Designing a minibinder against bacteriophage lambda head decoration protein D

An aspartate stands out on this face of lambda head decoration protein D (from Hyphomicrobiales), placing a negative charge directly after a loop run of two alanines and a glycine. Threonine-rich strands lie nearby. All structures and binding effects here come from computation and would need checking by experiment.

Target sequence: MSLGRQNALQVIHYLRIKVNFNDAGIASGVGKQWLPKGALILGTDVYIGAVFNAATTNVLLVGTVGDANNLIVAAGDVDETAVALTKGIKPTGAALGPLAAPKQVQVTYTQTGTAATAGTATIVIAYVPDNDQ

Starting binder, 73 residues: SSIRERVERAEAKYPGVVDAFAKDLMNLVEQGDVERLERLKKMVERDKRKHPEHEKAFQELLDIVEQAIEEAS

Backbone model:
Amino acid sequence: MSLGRQNALQVIHYLRIKVNFNDAGIASGVGKQWLPKGALILGTDVYIGAVFNAATTNVLLVGTVGDANNLIVAAGDVDETAVALTKGIKPTGAALGPLAAPKQVQVTYTQTGTAATAGTATIVIAYVPDNDQ
Amino acid sequence: SSIRERVERAEAKYPGVVDAFAKDLMNLVEQGDVERLERLKKMVERDKRKHPEHEKAFQELLDIVEQAIEEAS
């Protein structure tokens, strides 16, 4: 079933974003898909598909480019070191409520200790676009 | 001392632990997000138990997060 093929006027939209521990630039933040101006984020789900295995700390953050890097997913919202699906993470700050401008989702993964050799996450942001006049 | 000053000093003193959380913590403090600060506290407690070789670093970070929760509450 393809949810993205339904009538967009009255449907929830999803961004599905996959990241790996070694994506180029991920320690500083990687820009991913865009949320349109006026989008209302309903919640974010994070699936850790392979544990992030740096020896000391593993921190996955999701925000928007140009803003705080943790508006959508902050440290403690998920356990990066266990395979699991965390559902319904609520946005905060500039990501709470209808977006004031188009925003590019940014994913940051930082690590300390012996460098990671594994780690994958699938991030699903559910939102409703601004179709009202 | 202020949360920002404690974080900066701890970041310098304990590179490899506190610096991994510093930007996230300062953002949460500015946002006033007590619920997320509580979840960060639990993550730090867990990481402290996993890494006894970094106990002092994680304890300092935990103390700062607890101060942040008190000030935001």
């Amino acid at each position: 079933m393809s949810l993205g093929r339904q009538n967009a006027l009255q449907v929830i939209h999803y961004l599905r974003i996959k990241v790996n521990f070694n994506d180029a630039g991920i320690a500083s933040g990687v820009g991913k898909q865009w949320l349109p101006k006026g989008a209302l984020i309903l919640g974010t789900d994070v699936y850790i598909g392979a544990v992030f295995n740096a020896a000391t700390t593993n921190v996955l953050l999701v925000g928007t480019v140009g803003d705080a890097n943790n508006l959508i997913v902050a440290a403690g919202d998920v356990d990066e070191t266990a395979v699991a699906l965390t559902k319904g993470i609520k946005p905060t700050g500039a990501a709470l409520g209808p977006l004031a401008a188009p925003k590019q989702v940014q994913v940051t993964y930082t690590q300390t200790g012996t460098a990671a050799t594994a780690g994958t996450a699938t991030i699903v942001i559910a939102y409703v676009p601004d179709n009202d006049q | 001392s202020s949360i920002r000053e404690r974080v900066e000093r701890a970041e310098a003193k304990y590179p490899g632990v506190v610096d991994a959380f510093a930007k996230d913590l300062m953002n949460l403090v500015e946002q006033g997000d007590v619920e997320r600060l509580e979840r960060l506290k639990k993550m730090v407690e867990r990481d402290k138990r996993k890494h006894p070789e970094h106990e002092k670093a994680f304890q300092e970070l935990l103390d700062i997060v607890e101060q942040a929760i008190e000030e935001a509450s």

At the start, the binder's helix 2 runs past target T57, N70 and A75, while helix 3 faces target G76, D77 and D79. Each round builds on the current lead, the best design so far.

1. L to F at position 28: probably a much worse binder. On helix 2, L28 only grazes target N70 and A74, whereas the ring rests against A74. However, binder D24 loses its backbone hydrogen bond to target N70, and N27 loses target A68 and N69. The extra bulk may unsettle its neighbours.

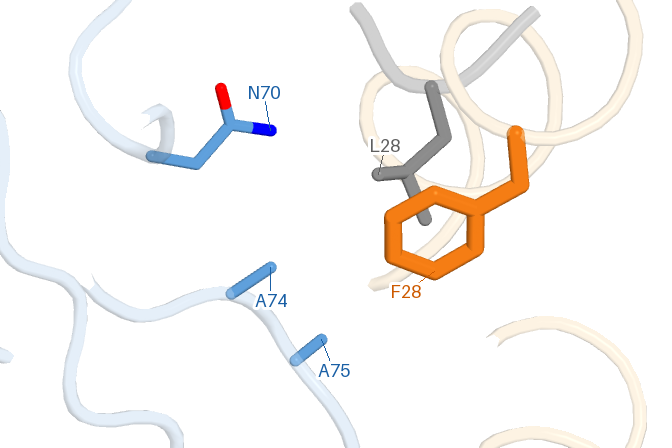
L to F at position 28 near target N70, A74 and A75, with the old side chain gray, the new one orange and target residues blue. In every panel, a dashed line is a polar contact in that particular model; the text counts only contacts that most of the models share.

2. Combining R to E at position 36, R to Q at 39, L to K at 40 and H to R at 51 seems, in the model, to diminish affinity sharply. No reliable bound structure emerges. Both helix 3 arginines had formed salt bridges with target D77, L40 had covered target A75, and H51 had held target T56. An acid facing D77 is a plausible problem, though it is not tested alone.

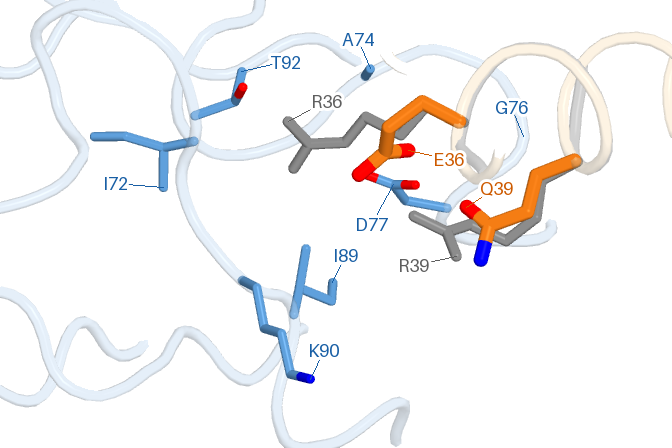
R to E at position 36 and R to Q at 39, overlaid on the earlier pose near target D77 and K90.

3. With H to L at position 51 and H to Q at 54, the binder is predicted to fall far short of the current lead. Both loop positions still touch target T56, but leucine cannot keep the hydrogen bond H51 made to its backbone. Binder Q31 also lets go of target N70. Packing alone may be insufficient at T56.

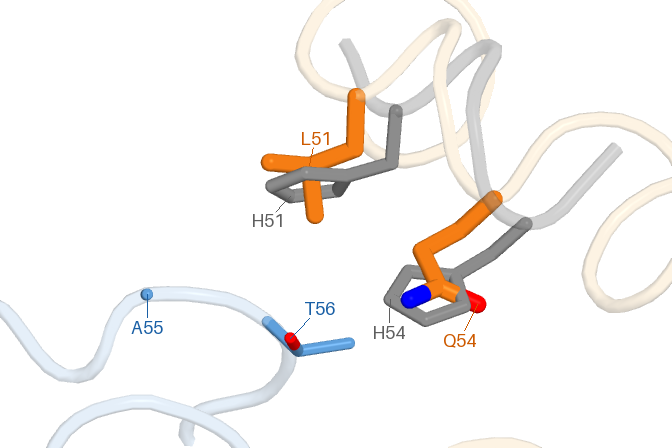
H to L at position 51 and H to Q at 54 beside target A55 and T56.

4. The variant with A to V at position 20, D to E at 24, Q to N at 31 and F to M at 58 has predicted binding far below the current lead's. Its placement is uncertain. A20 and helix 4's F58 had rested on target T57, and D24 and Q31 had hydrogen-bonded to target N70. The changes look conservative, but their effects cannot be separated.

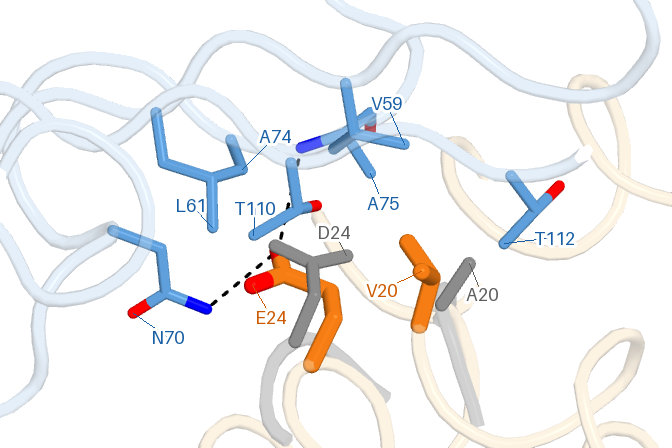
D to E at position 24 and A to V at 20 near target V59, N70, A75 and T112.

5. After G to E at position 16, N to L at 27, E to A at 30 and D to Y at 47, the binder is expected to gain affinity. On helix 2, E16 keeps the backbone hydrogen bond to target T112 and adds a hydrogen bond to target T56. L27 still lies on target A68 and N70 but gives up the bond to N69, and position 30 makes no lasting contact either way. On helix 3, D47 hardly reached target T57, whereas Y47 covers it and hydrogen-bonds to the target's N58 backbone. The longer reach at 16 and 47 may help. All four substitutions carry forward.

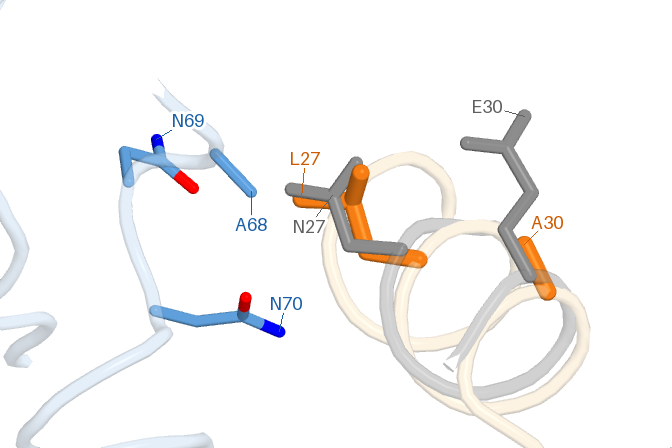
N to L at position 27 and E to A at 30 near target A68, N69 and N70.

6. F to Y at position 21, D to E at 24, L to S at 40 and F to M at 58: probably a far weaker binder. Y21 still sits on target T57 and V59, and E24 retains the hydrogen bonds to target N70 and A75. But S40 only brushes target A75, and M58 slips back from T57. Thinner nonpolar coverage could outweigh the polar contacts added elsewhere.

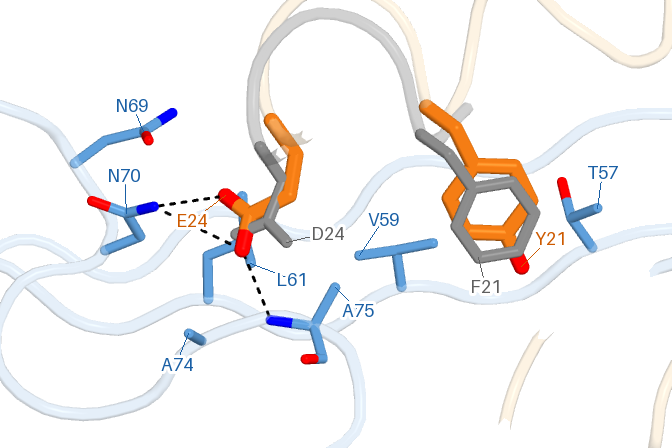
D to E at position 24 and F to Y at 21 near target T57, V59, N70 and A75.

7. Making A to Y at position 20, Y to F at 47, H to S at 54 and F to E at 58 appears to cut predicted affinity steeply. The model finds no dependable docking. All four original residues met target T56 or T57, so crowding at 20, a missing hydroxyl at 47, a shorter side chain at 54 or charge at 58 could each contribute.

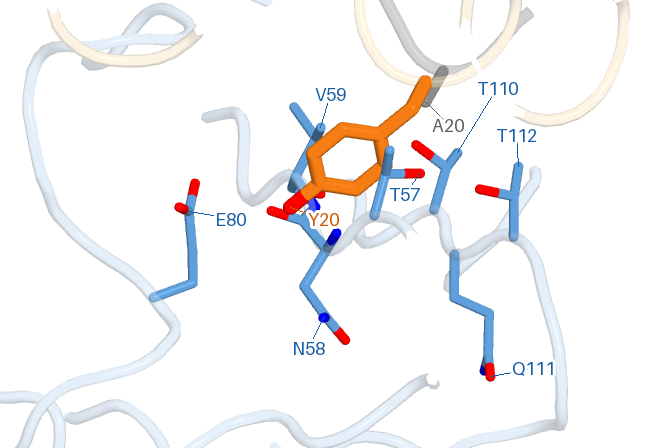
A to Y at position 20, overlaid on the earlier pose near target T57, V59 and T112.

8. Given R to Q at position 39 and Y to F at 47, the binder is computed to underperform the current lead badly. The binding mode is left unresolved. Glutamine lacks the charge that paired with target D77, and phenylalanine lacks the hydroxyl to reach the target's N58 backbone. Either loss could be responsible.

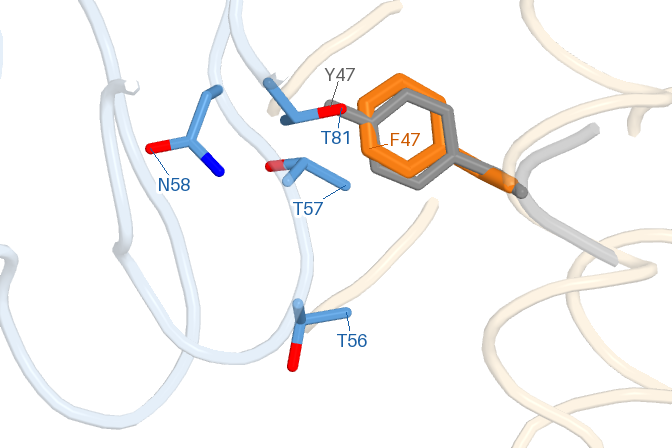
Y to F at position 47 near target T56, T57 and N58.

9. The variant with A to F at position 20 trails the current lead by a wide margin in predicted binding. Alanine sat against target T57, but the ring lies on target T110, Q111 and T112, and binder Q31 loses its bond to target N70. Together with the valine and tyrosine variants, this suggests little spare room.

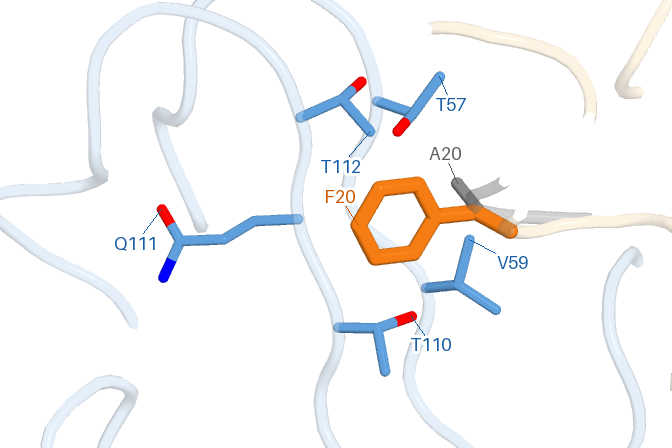
A to F at position 20 near target T57, T110, Q111 and T112.

10. After K to Q at position 50, the binder should show a gain in computed affinity. K50, on helix 3, hydrogen-bonded to target T81, while glutamine has no persistent partner. The contacts do not explain the gain. Q50 joins the current lead.

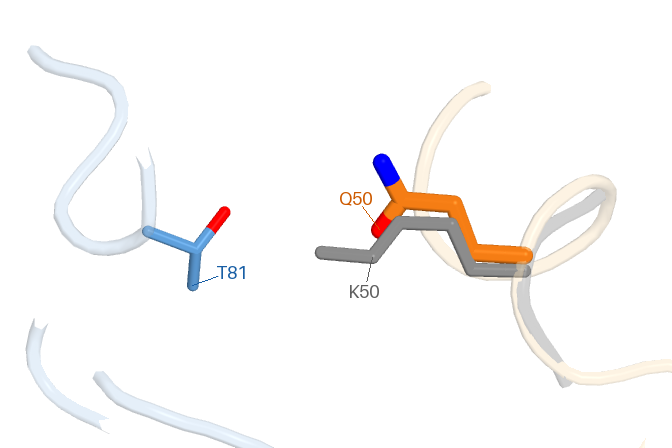
K to Q at position 50 near target T81.

11. D to F at position 24, M to S at 43, R to K at 46 and H to S at 54: probably a much poorer binder. No convincing complex is predicted. A ring cannot reproduce D24's hydrogen bonds to target N70 and A75, which makes it one suspect. The other substitutions alter residues that met target A75 and G76 (M43), D79 (R46) and T56 (H54).

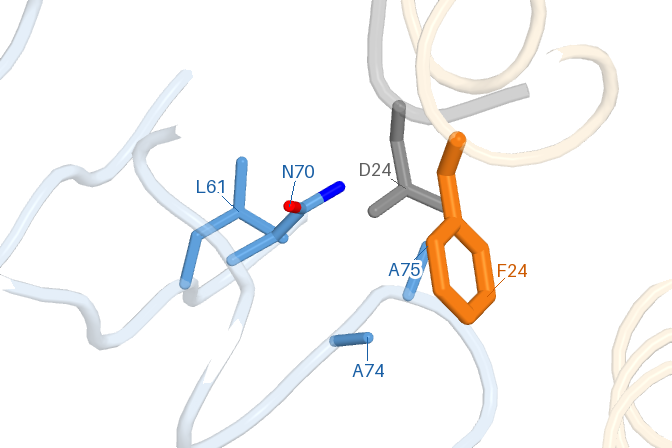
D to F at position 24 near target L61, N70, A74 and A75.

12. Introducing F to L at position 21, K to Y at 23, D to E at 24 and R to Y at 36 seems to lower modelled affinity greatly. The binder has no trustworthy placement. F21 had covered target T57 and V59, K23 had skimmed N69, and D24 had bonded to N70 and A75. R36 had tied target D77 to the backbone of N70, L71, I72 and K90, a job tyrosine is unlikely to manage.

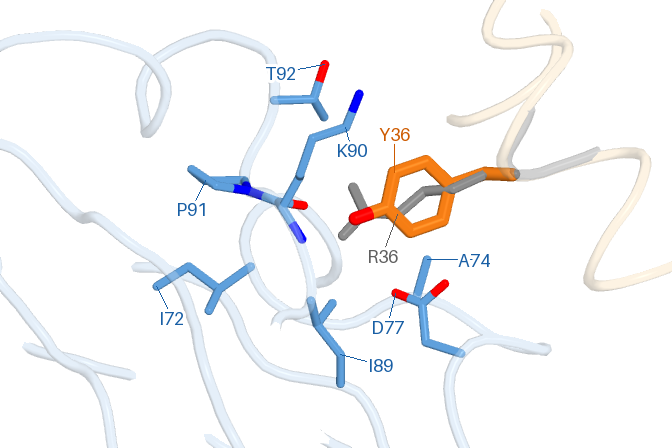
R to Y at position 36, overlaid on the earlier pose near target I72, D77 and K90.

13. With L to I at position 28 and R to V at 36, the binder is expected to do far worse than the current lead. Its position on the target again becomes uncertain. L28 made only glancing contact with target N70 and A74, so losing the arginine's salt bridge and hydrogen bonds is the likelier cause.

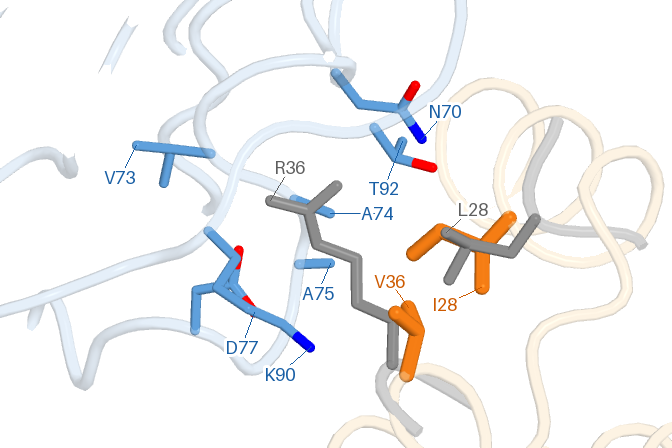
R to V at position 36 and L to I at 28, overlaid on the earlier pose near target A74, D77 and K90.

14. The variant with M to A at position 43 outperforms the current lead in predicted binding. Methionine lay across target A75 and G76, whereas alanine just brushes G76. Binder F21 now reaches A75, while R39 comes off G76. Trimming helix 3 may let the target loop settle closer to helix 2. A43 is kept.

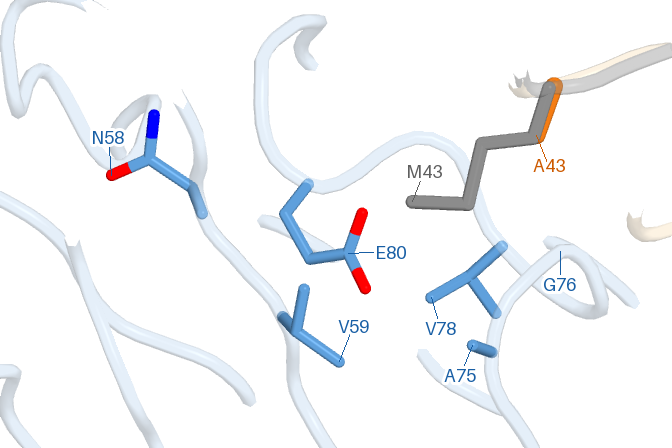
M to A at position 43 near target A75 and G76.

15. After R to L at position 36, the binder is predicted to suffer a large loss in affinity. No credible bound arrangement remains. Leucine can neither pair with target D77 nor donate side-chain hydrogen bonds to the target backbone at L71, I72 and K90. This lone substitution implicates the arginine directly and fits every earlier replacement of it.

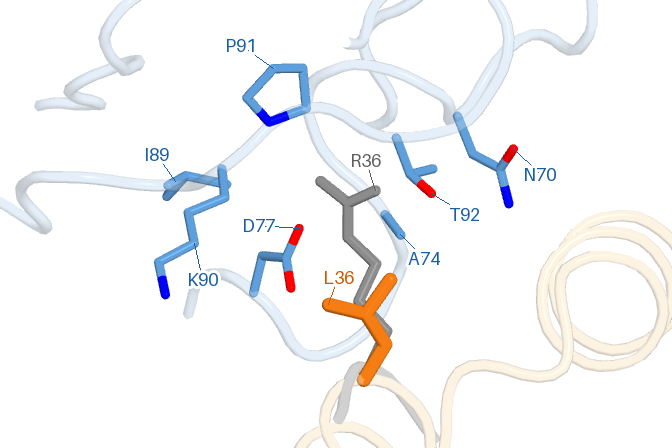
R to L at position 36, overlaid on the earlier pose near target A74, D77 and K90.

16. Q to N at position 31 and L to M at 40: probably a better binder. N31 gives up the hydrogen bond to target N70 and sits lightly by target T92 and G93, while M40 covers target A75 as leucine did. Binder D24 also releases N70 but gains target A74, L27 gains N69 and L71, and F21 leaves T57 and V59. Helix 2 seems to reseat, with neither substitution separately creditable. Both carry forward.

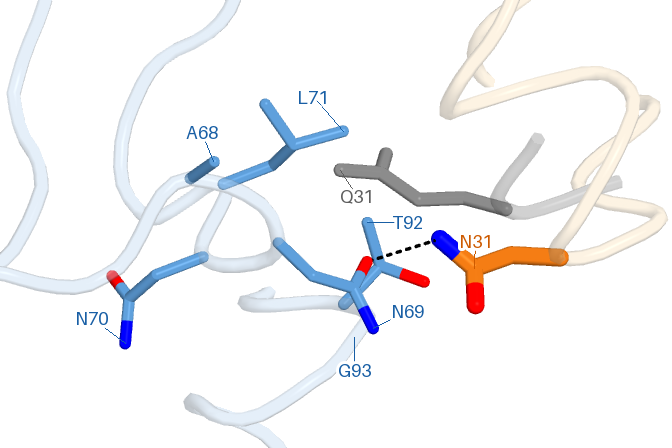
Q to N at position 31 near target N70, T92 and G93.

17. Combining E to G at position 16, D to S at 33, E to G at 35 and R to N at 46 looks set to reduce computed affinity heavily. G16 loses the backbone hydrogen bond to target T112, although glycine made it in the starting design. Loop residue 33 loses its hydrogen bond to target T92, and positions 35 and 46 lose salt bridges to target K90 and D79. These polar losses plausibly add up.

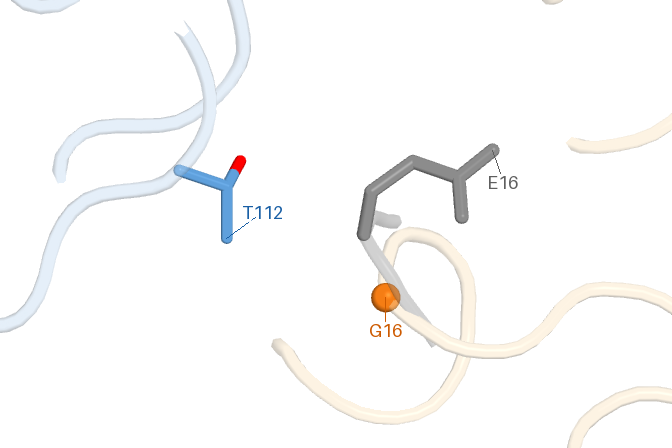
E to G at position 16 beside target T112.

The best design overall comes from round 16. It has a confidently modelled interface and is predicted to bind far better than the start, carrying E16, L27, A30, N31, M40, A43, Y47 and Q50.

Final sequence: SSIRERVERAEAKYPEVVDAFAKDLMLLVANGDVERLERMKKAVERYKRQHPEHEKAFQELLDIVEQAIEEAS

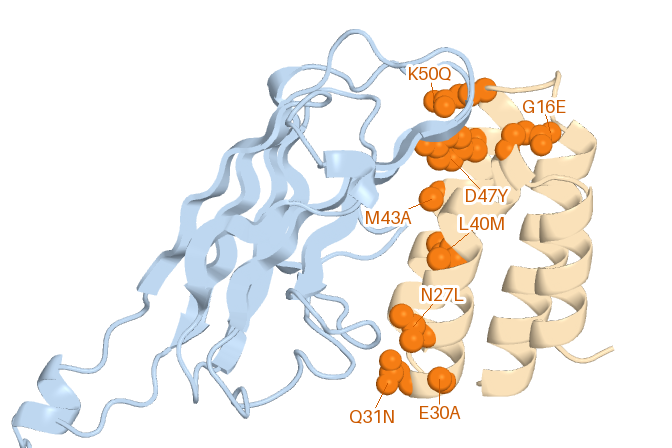
The final complex, with the target pale blue, the binder pale orange and side chains that differ from the start as orange spheres.

Most clearly, the predictions favor arginine at binder position 36, bridging target D77 and the K90 backbone. More tentatively, they favor R39 beside D77, R46 against target D79, and acids at 33 and 35 facing target T92 and K90.

Around target A75 and G76, the preferred binder has aspartate at 24 for the backbone hydrogen bond, nonpolar side chains at 21 and 40, and a small alanine at 43. Leucines at 27 and 28 cover target L71. Along target T56 to N58, it has alanine at 20, phenylalanine at 58, histidines at 51 and 54, and tyrosine at 47, with H51 and Y47 bonding to the backbone. Much of this rests on grouped substitutions.

The predictions argue against replacing R36, adding a ring at 20 or 28, or removing several polar contacts at once. Side-chain hydrogen bonds to target T81 and N70 appear dispensable.